User: The target is a DUF5085 family protein from Streptococcus: MIEKAIIKQTHLVKKTVRIEADQLPALFEYTEYLPFEFGIYKDGPTFFEITPSQYQEEKQTYDVYIPINTEVASTDDFTYVPSLEIKGVRKRVPFEEELDEHLNSMKDYMREEGLAIPDKLFLIITPVYGQLFADIIIPEEN

The starting minibinder is: MKIFSDAFVEEKAEKIRNDPNMSEAQKEDKIRRLRKYAAVQNIAAYEVELEPGGPYFLVTYKLSITPEELEKLIQ

Here is the predicted structure of the unmutated complex.
């Protein structure tokens, strides 16, 4: 189901990485591990911010946001982000599914609703009892 | 599918075993906690709450286990 949504999250750490698309599962695994290593806790799912127009490149740049349970100081490795709000169009899909058809249907929905479509999307990866789901969010501009 | 593969967990356990700044007792405790953390997280779930509020739903993600509950389980 495609729906208009607002996602709000507080207390995140942000890190920018450039990896091949087939390395995304390993990156996600690391984001779930990081809190254990530093003795802090996740307080929400990992967000991946992506620029779709870079699809043709072998490596893609991901801005990774990891919700945490407390405010922390920024370091050379990550930036503390007090809050993140995403307003746009949301579709929940199984993590393994190809995105292209889902993105096309979401863009069609946005056009019908008179919404501008930016060169940006978020993937929010949520585990649900041993299965991974991806929430695809196409944010509204401004 | 597991969030943490067995290979990943063993890789991190080996890194702990090789940490020169930890005693053997500290290593054993951290590896025990790592295995419990991975086991709990591999069965965890995010619940999605949708609150209507005009044309937009407010979407909230809530992990099935709190940070406090997790800490108690891995102690």

How does it sit?

Model: The structures are models, and computation, not measurement, decides whether a substitution helps, harms or maintains binding. Binder Phe57 and Val59 pair backbones with the target strand at Lys4 and Ile6, while binder Tyr46 and Tyr61 lie against target Pro45 and Thr126. The binder's opening loop and first two helices cover the target helix bearing Glu32, Tyr33 and Phe36.

User: What does I3F do?

Model: Binder Ile3 touches target Phe28, Glu32 and Pro127. The mutant is predicted to bind worse than the start. Phenylalanine keeps those partners, so the contacts offer no clear explanation.

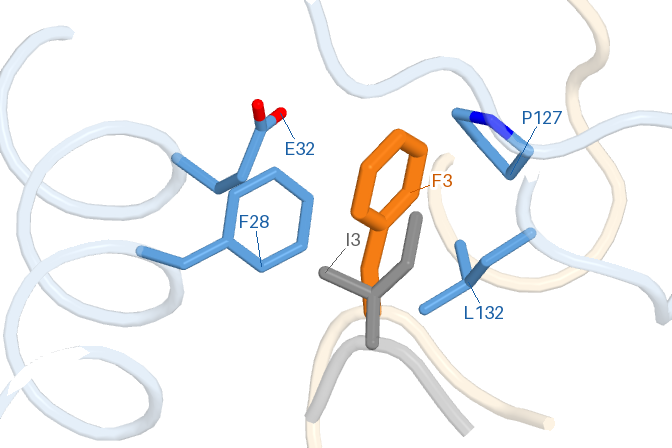
I3F beside target Phe28, Glu32, Pro127 and Leu132, with the old side chain gray, the new one orange and target residues blue. Dashes in these pictures mark polar contacts in a single prediction; a bond that most other predictions lack is treated as absent in the text.

User: And Y46W?

Model: Binder Tyr46 lies on target Pro45, Thr126 and Pro127 and hydrogen-bonds to the Gly44 backbone. Predicted binding is about unchanged. Tryptophan loses that bond but reaches target Lys42 and Asp43, which may compensate.

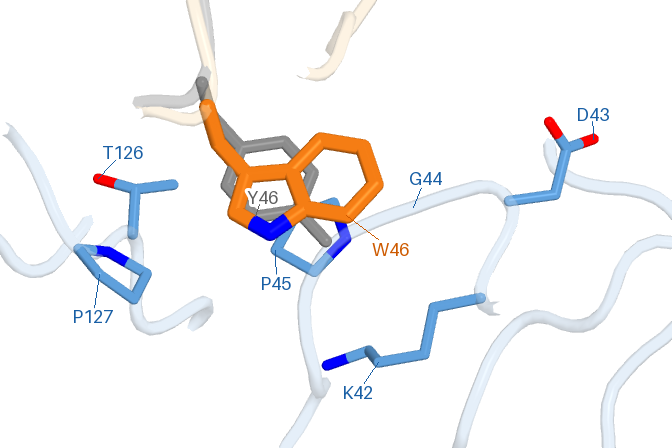
Y46W among target Lys42, Asp43, Gly44 and Pro127.

User: What about Y61I+E71V?

Model: Binder Tyr61 nestles among target Ile7, Pro45, Ile124 and Thr126 and hydrogen-bonds to Asp135; binder Glu71 bonds to target Tyr41. The pair underperforms in silico. No reliable placement emerges, so the new contacts are unknown.

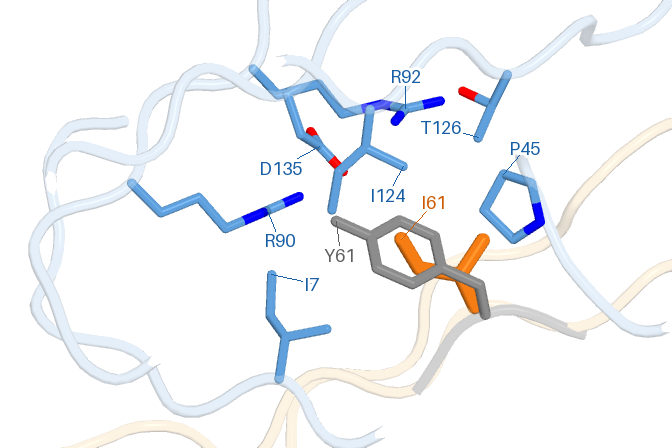
Y61I with target Ile7, Pro45, Ile124 and Asp135.

User: How does L34F fare?

Model: Binder Leu34 rests on target Tyr33 and Phe36. Expected affinity stays similar. Phenylalanine meets the same rings, suggesting that either hydrophobic side chain serves.

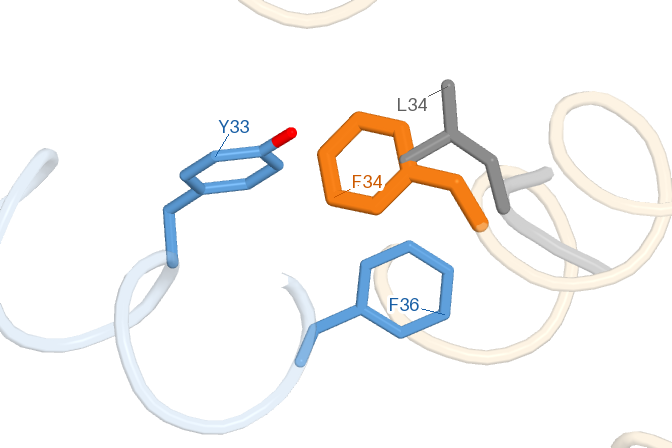
L34F beside target Tyr33 and Phe36.

User: And F4L+A45Q?

Model: Binder Phe4 contacts target Glu29, Glu32 and Tyr33; binder Ala45 contacts target Val128 and Tyr129. This mutant is predicted to bind better and becomes the running best. Leucine retains target Glu32 and Tyr33, and glutamine retains Tyr129. Binder Ser5 and Tyr61 gain hydrogen bonds to target Glu29 and Arg90, respectively, while backbone bonds to target Tyr129 and Gly130 disappear. The interface may settle more comfortably, but neither substitution can be credited alone.

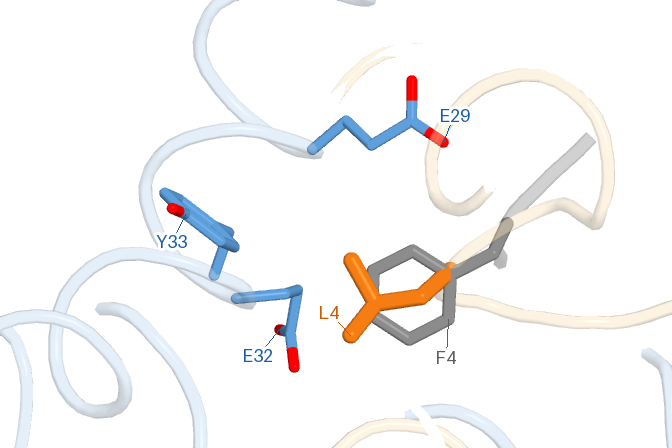
F4L beside target Glu29, Glu32 and Tyr33.

User: What does K12R do on that background?

Model: Binder Lys12 leans on target Tyr33. Predicted binding holds level. Arginine, also long and positive, keeps that contact.

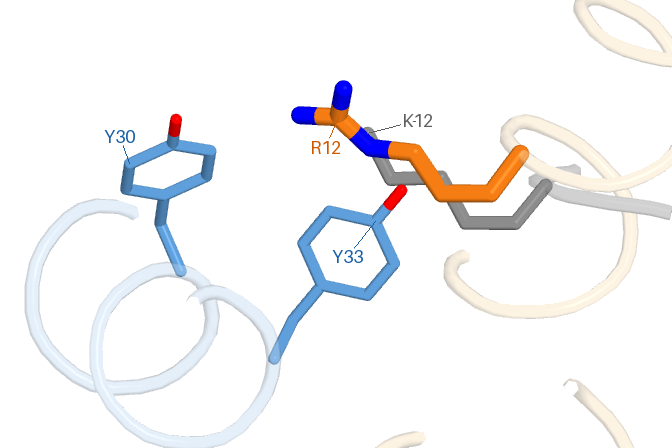
K12R near target Tyr30 and Tyr33.

User: And V48S?

Model: Binder Val48 only grazes target Arg90 and Arg92. The substitution is expected to reduce affinity. Serine grazes them too, but binder Tyr46 and Tyr61 lose hydrogen bonds to target Gly44 and Arg90. Valine favors strands, so it may support the binder's own sheet.

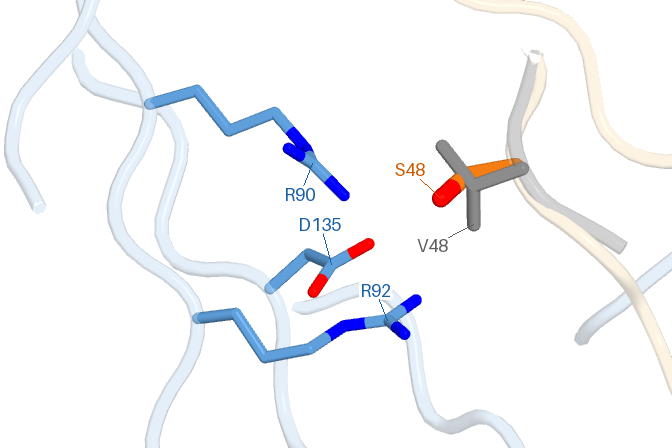
V48S near target Arg90, Arg92 and Asp135.

User: What about K12H+F57L?

Model: Binder Lys12 touches target Tyr33; binder Phe57 touches target Glu3 and pairs with Lys4 and Ile6. Computed binding is essentially the same. All these contacts persist, consistent with pairing that relies on the backbone.

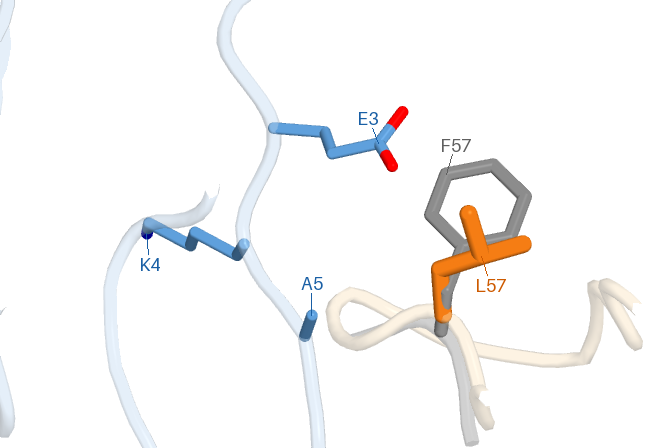
F57L beside target Glu3, Lys4 and Ala5.

User: And K30G+V59M?

Model: Binder Lys30 rests on target Phe36, and binder Val59 on target Ile7 and Arg90. Predicted binding is far weaker. Methionine adds contacts with target Ala5 and Lys8, but glycine scarcely reaches Phe36. Glycine may loosen the binder helix, or methionine may shift the paired strands.

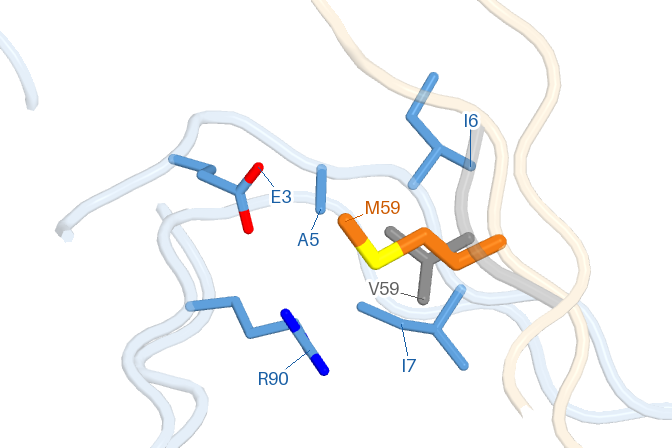
V59M among target Ala5, Ile6, Ile7 and Arg90.

User: How does L70T fare?

Model: In the running best, binder Leu70 has no consistent target contact. The mutant outperforms it in silico and is carried forward. Threonine settles against target Tyr41, perhaps because a smaller, partly polar side chain fits better beside that ring.

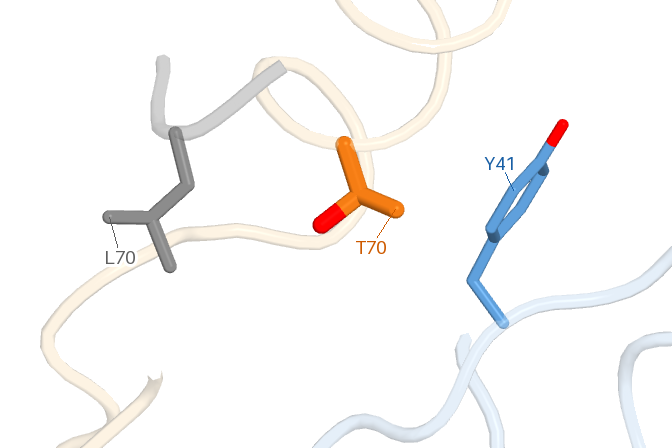
L70T near target Tyr41, with the old binder laid onto the new pose.

User: And Q41D+L58W?

Model: Binder Gln41 hydrogen-bonds to target Glu32; binder Leu58 touches target Ile6 and Lys8. The pair is predicted to weaken binding greatly. Aspartate puts negative charge beside target Glu32, and tryptophan loses Lys8. Both repulsion and poorer packing could contribute.

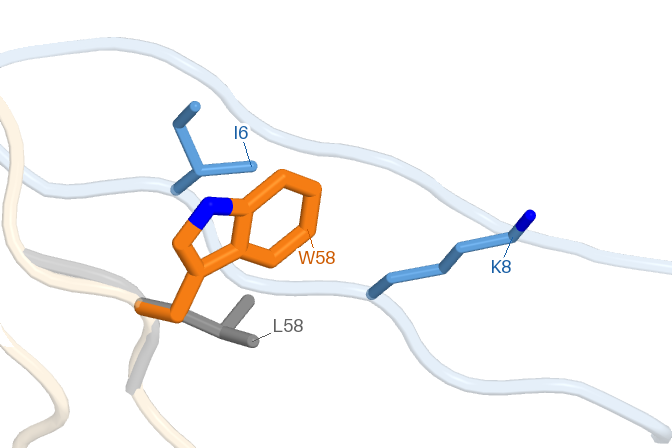
L58W beside target Ile6 and Lys8.

User: What about P55W?

Model: Binder Pro55 just brushes target Lys4. This mutant is predicted to bind worse. Tryptophan adds no contact of its own, and binder Arg33 and Leu58 lose target Phe36 and Lys8, although binder Tyr37 gains neighbors. Proline may help shape the loop.

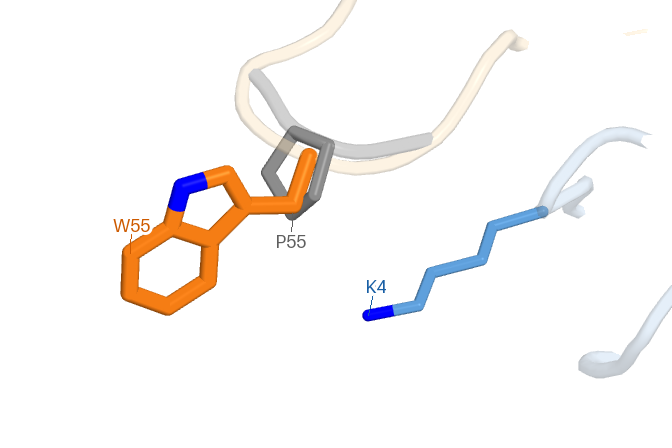
P55W near target Lys4.

User: And K12R+Y37R?

Model: Binder Lys12 touches target Tyr33; binder Tyr37 lies on target Phe36 and hydrogen-bonds to the Glu32 backbone. Together the substitutions are expected to reduce affinity sharply. Binder Arg12 keeps its contact, but Arg37 bonds instead to the backbone of target Ile40, and binder Tyr46 loses its backbone bond to target Pro127. Since K12R alone is neutral, Y37R is the likelier cause.

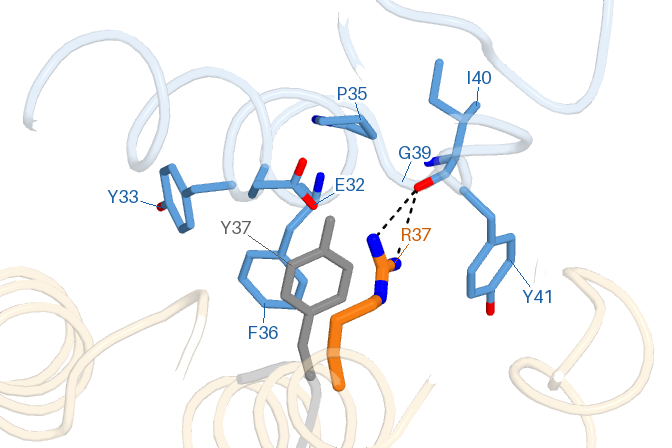
Y37R among target Glu32, Phe36, Ile40 and Tyr41.

User: What does Y37F+Y56R do?

Model: Binder Tyr37 sits as before, while binder Tyr56 contacts target Lys4, Ala5, Ile6 and Lys87 and hydrogen-bonds to Glu140. Predicted binding is much weaker. Phenylalanine loses the bond to target Glu32. Arginine forms a salt bridge with target Glu140 but leaves Ile6 and lies near positive Lys87. Either the lost bond or repulsion may matter.

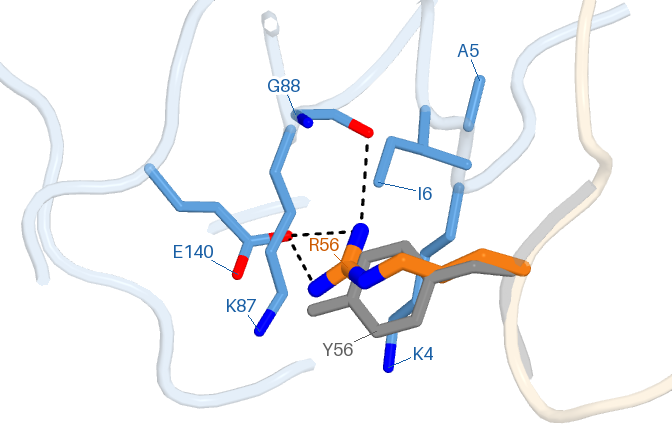
Y56R among target Lys4, Ile6, Lys87 and Glu140.

User: And Y56F?

Model: This removes the hydroxyl linking binder Tyr56 to target Glu140. Expected affinity is about the same. The ring keeps its other partners and adds target Gly88, suggesting that the hydroxyl is dispensable.

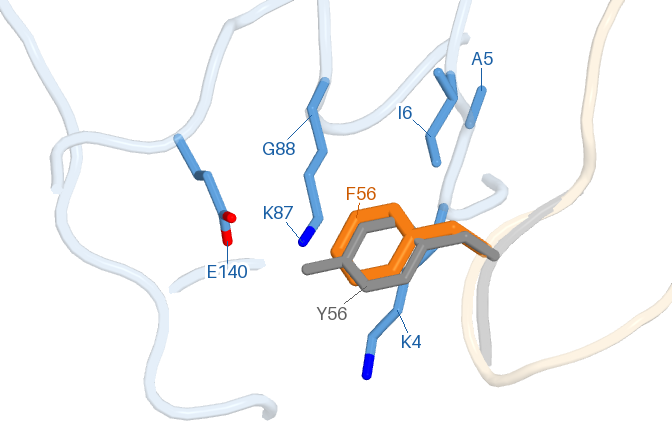
Y56F among target Ile6, Lys87, Gly88 and Glu140.

User: What about A44Q+E49I?

Model: Binder Ala44 skims target Pro127, and binder Glu49 has no lasting target contact. The pair is expected to enhance affinity and gives the new running best. Neither new residue engages the target further, though binder Leu63 now touches target Asp43. Isoleucine might steady the binder strand, but the contacts explain little and neither substitution is isolated.

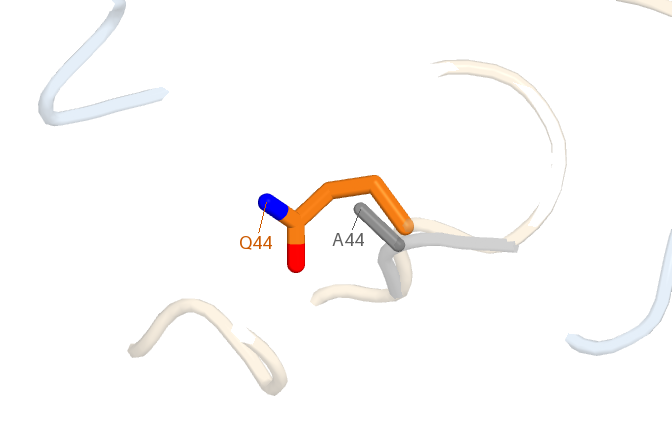
A44Q, with no target residue close enough to be drawn.

User: And Y37I+Y46M?

Model: Binder Tyr37 and Tyr46 hydrogen-bond through their side chains to the target backbone at Glu32 and Gly44. The mutant underperforms in silico. Isoleucine touches target Phe36 and Tyr41, and methionine keeps the old packing, but both bonds vanish, which may explain the decline.

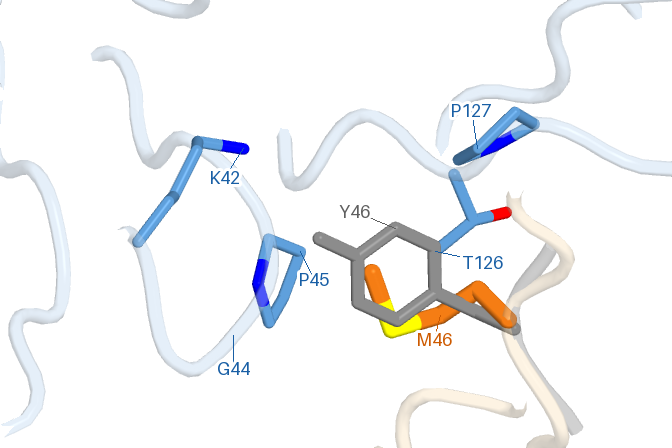
Y46M among target Gly44, Pro45, Thr126 and Pro127.

User: How does Q41E fare?

Model: Binder Gln41 now only brushes target Glu32 and Lys42. The substitution is predicted to weaken binding. Like aspartate earlier, glutamate sits near the negative charge of target Glu32, pointing to repulsion.

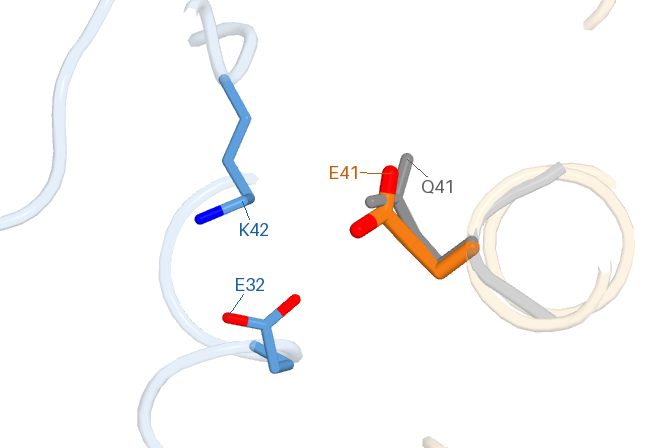
Q41E near target Glu32 and Lys42.

User: And Y61E+L63R?

Model: Binder Tyr61 covers the target patch around Ile7 and Ile124 and bonds to Asp135; binder Leu63 touches target Asp43. This mutant is predicted to bind far worse. Glutamate gains a salt bridge to target Arg92 but sheds most of the packing and approaches negative Asp135. Arginine bonds to the backbone of target Lys42. Losing the ring plausibly hurts, as in Y61I+E71V, though neither mutant isolates it.

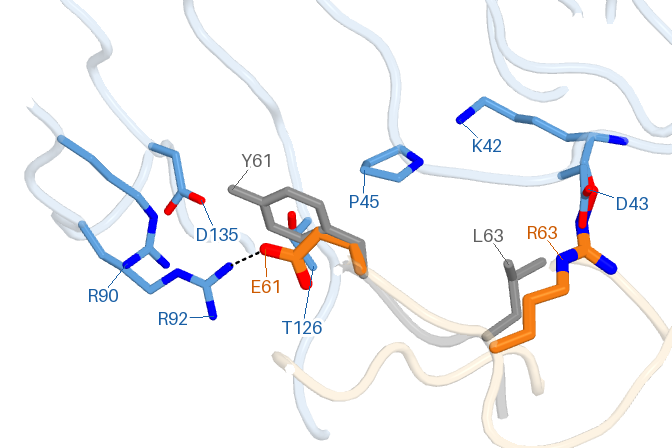
Y61E+L63R among target Lys42, Asp43, Arg92 and Asp135.

User: Which design comes out best overall?

Model: The one carrying F4L+A44Q+A45Q+E49I+L70T: MKILSDAFVEEKAEKIRNDPNMSEAQKEDKIRRLRKYAAVQNIQQYEVILEPGGPYFLVTYKLSITPEETEKLIQ

Its predicted binding is far stronger than the start's, and its interface is modelled with confidence.

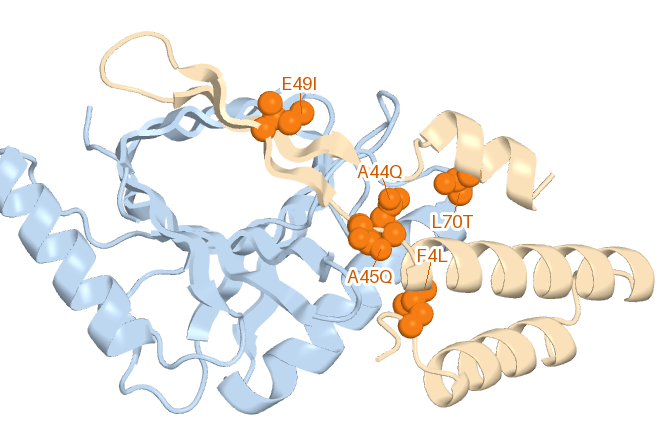
The final complex, with the target pale blue, the binder pale orange and side chains that differ from the start as orange spheres.

User: What does this target want from a binder?

Model: The predictions favor backbone pairing through binder positions 57 and 59, with tyrosines at 37, 46 and 61 that combine packing with hydrogen bonds. Much of that evidence comes from paired substitutions, and tryptophan also serves at 46. Binder position 56 accepts tyrosine or phenylalanine, 34 and 57 take leucine or phenylalanine, and 12 takes lysine, arginine or histidine.

They also favor binder Ile3 and Thr70, Leu4 together with Gln45, and Gln44 together with Ile49, while retaining Val48 and Pro55, possibly for shape. They disfavor an acid at binder position 41, next to target Glu32. Less certainly, they argue against charged replacements for binder Tyr37, Tyr56 or Tyr61, glycine at 30, and larger side chains at 58 and 59.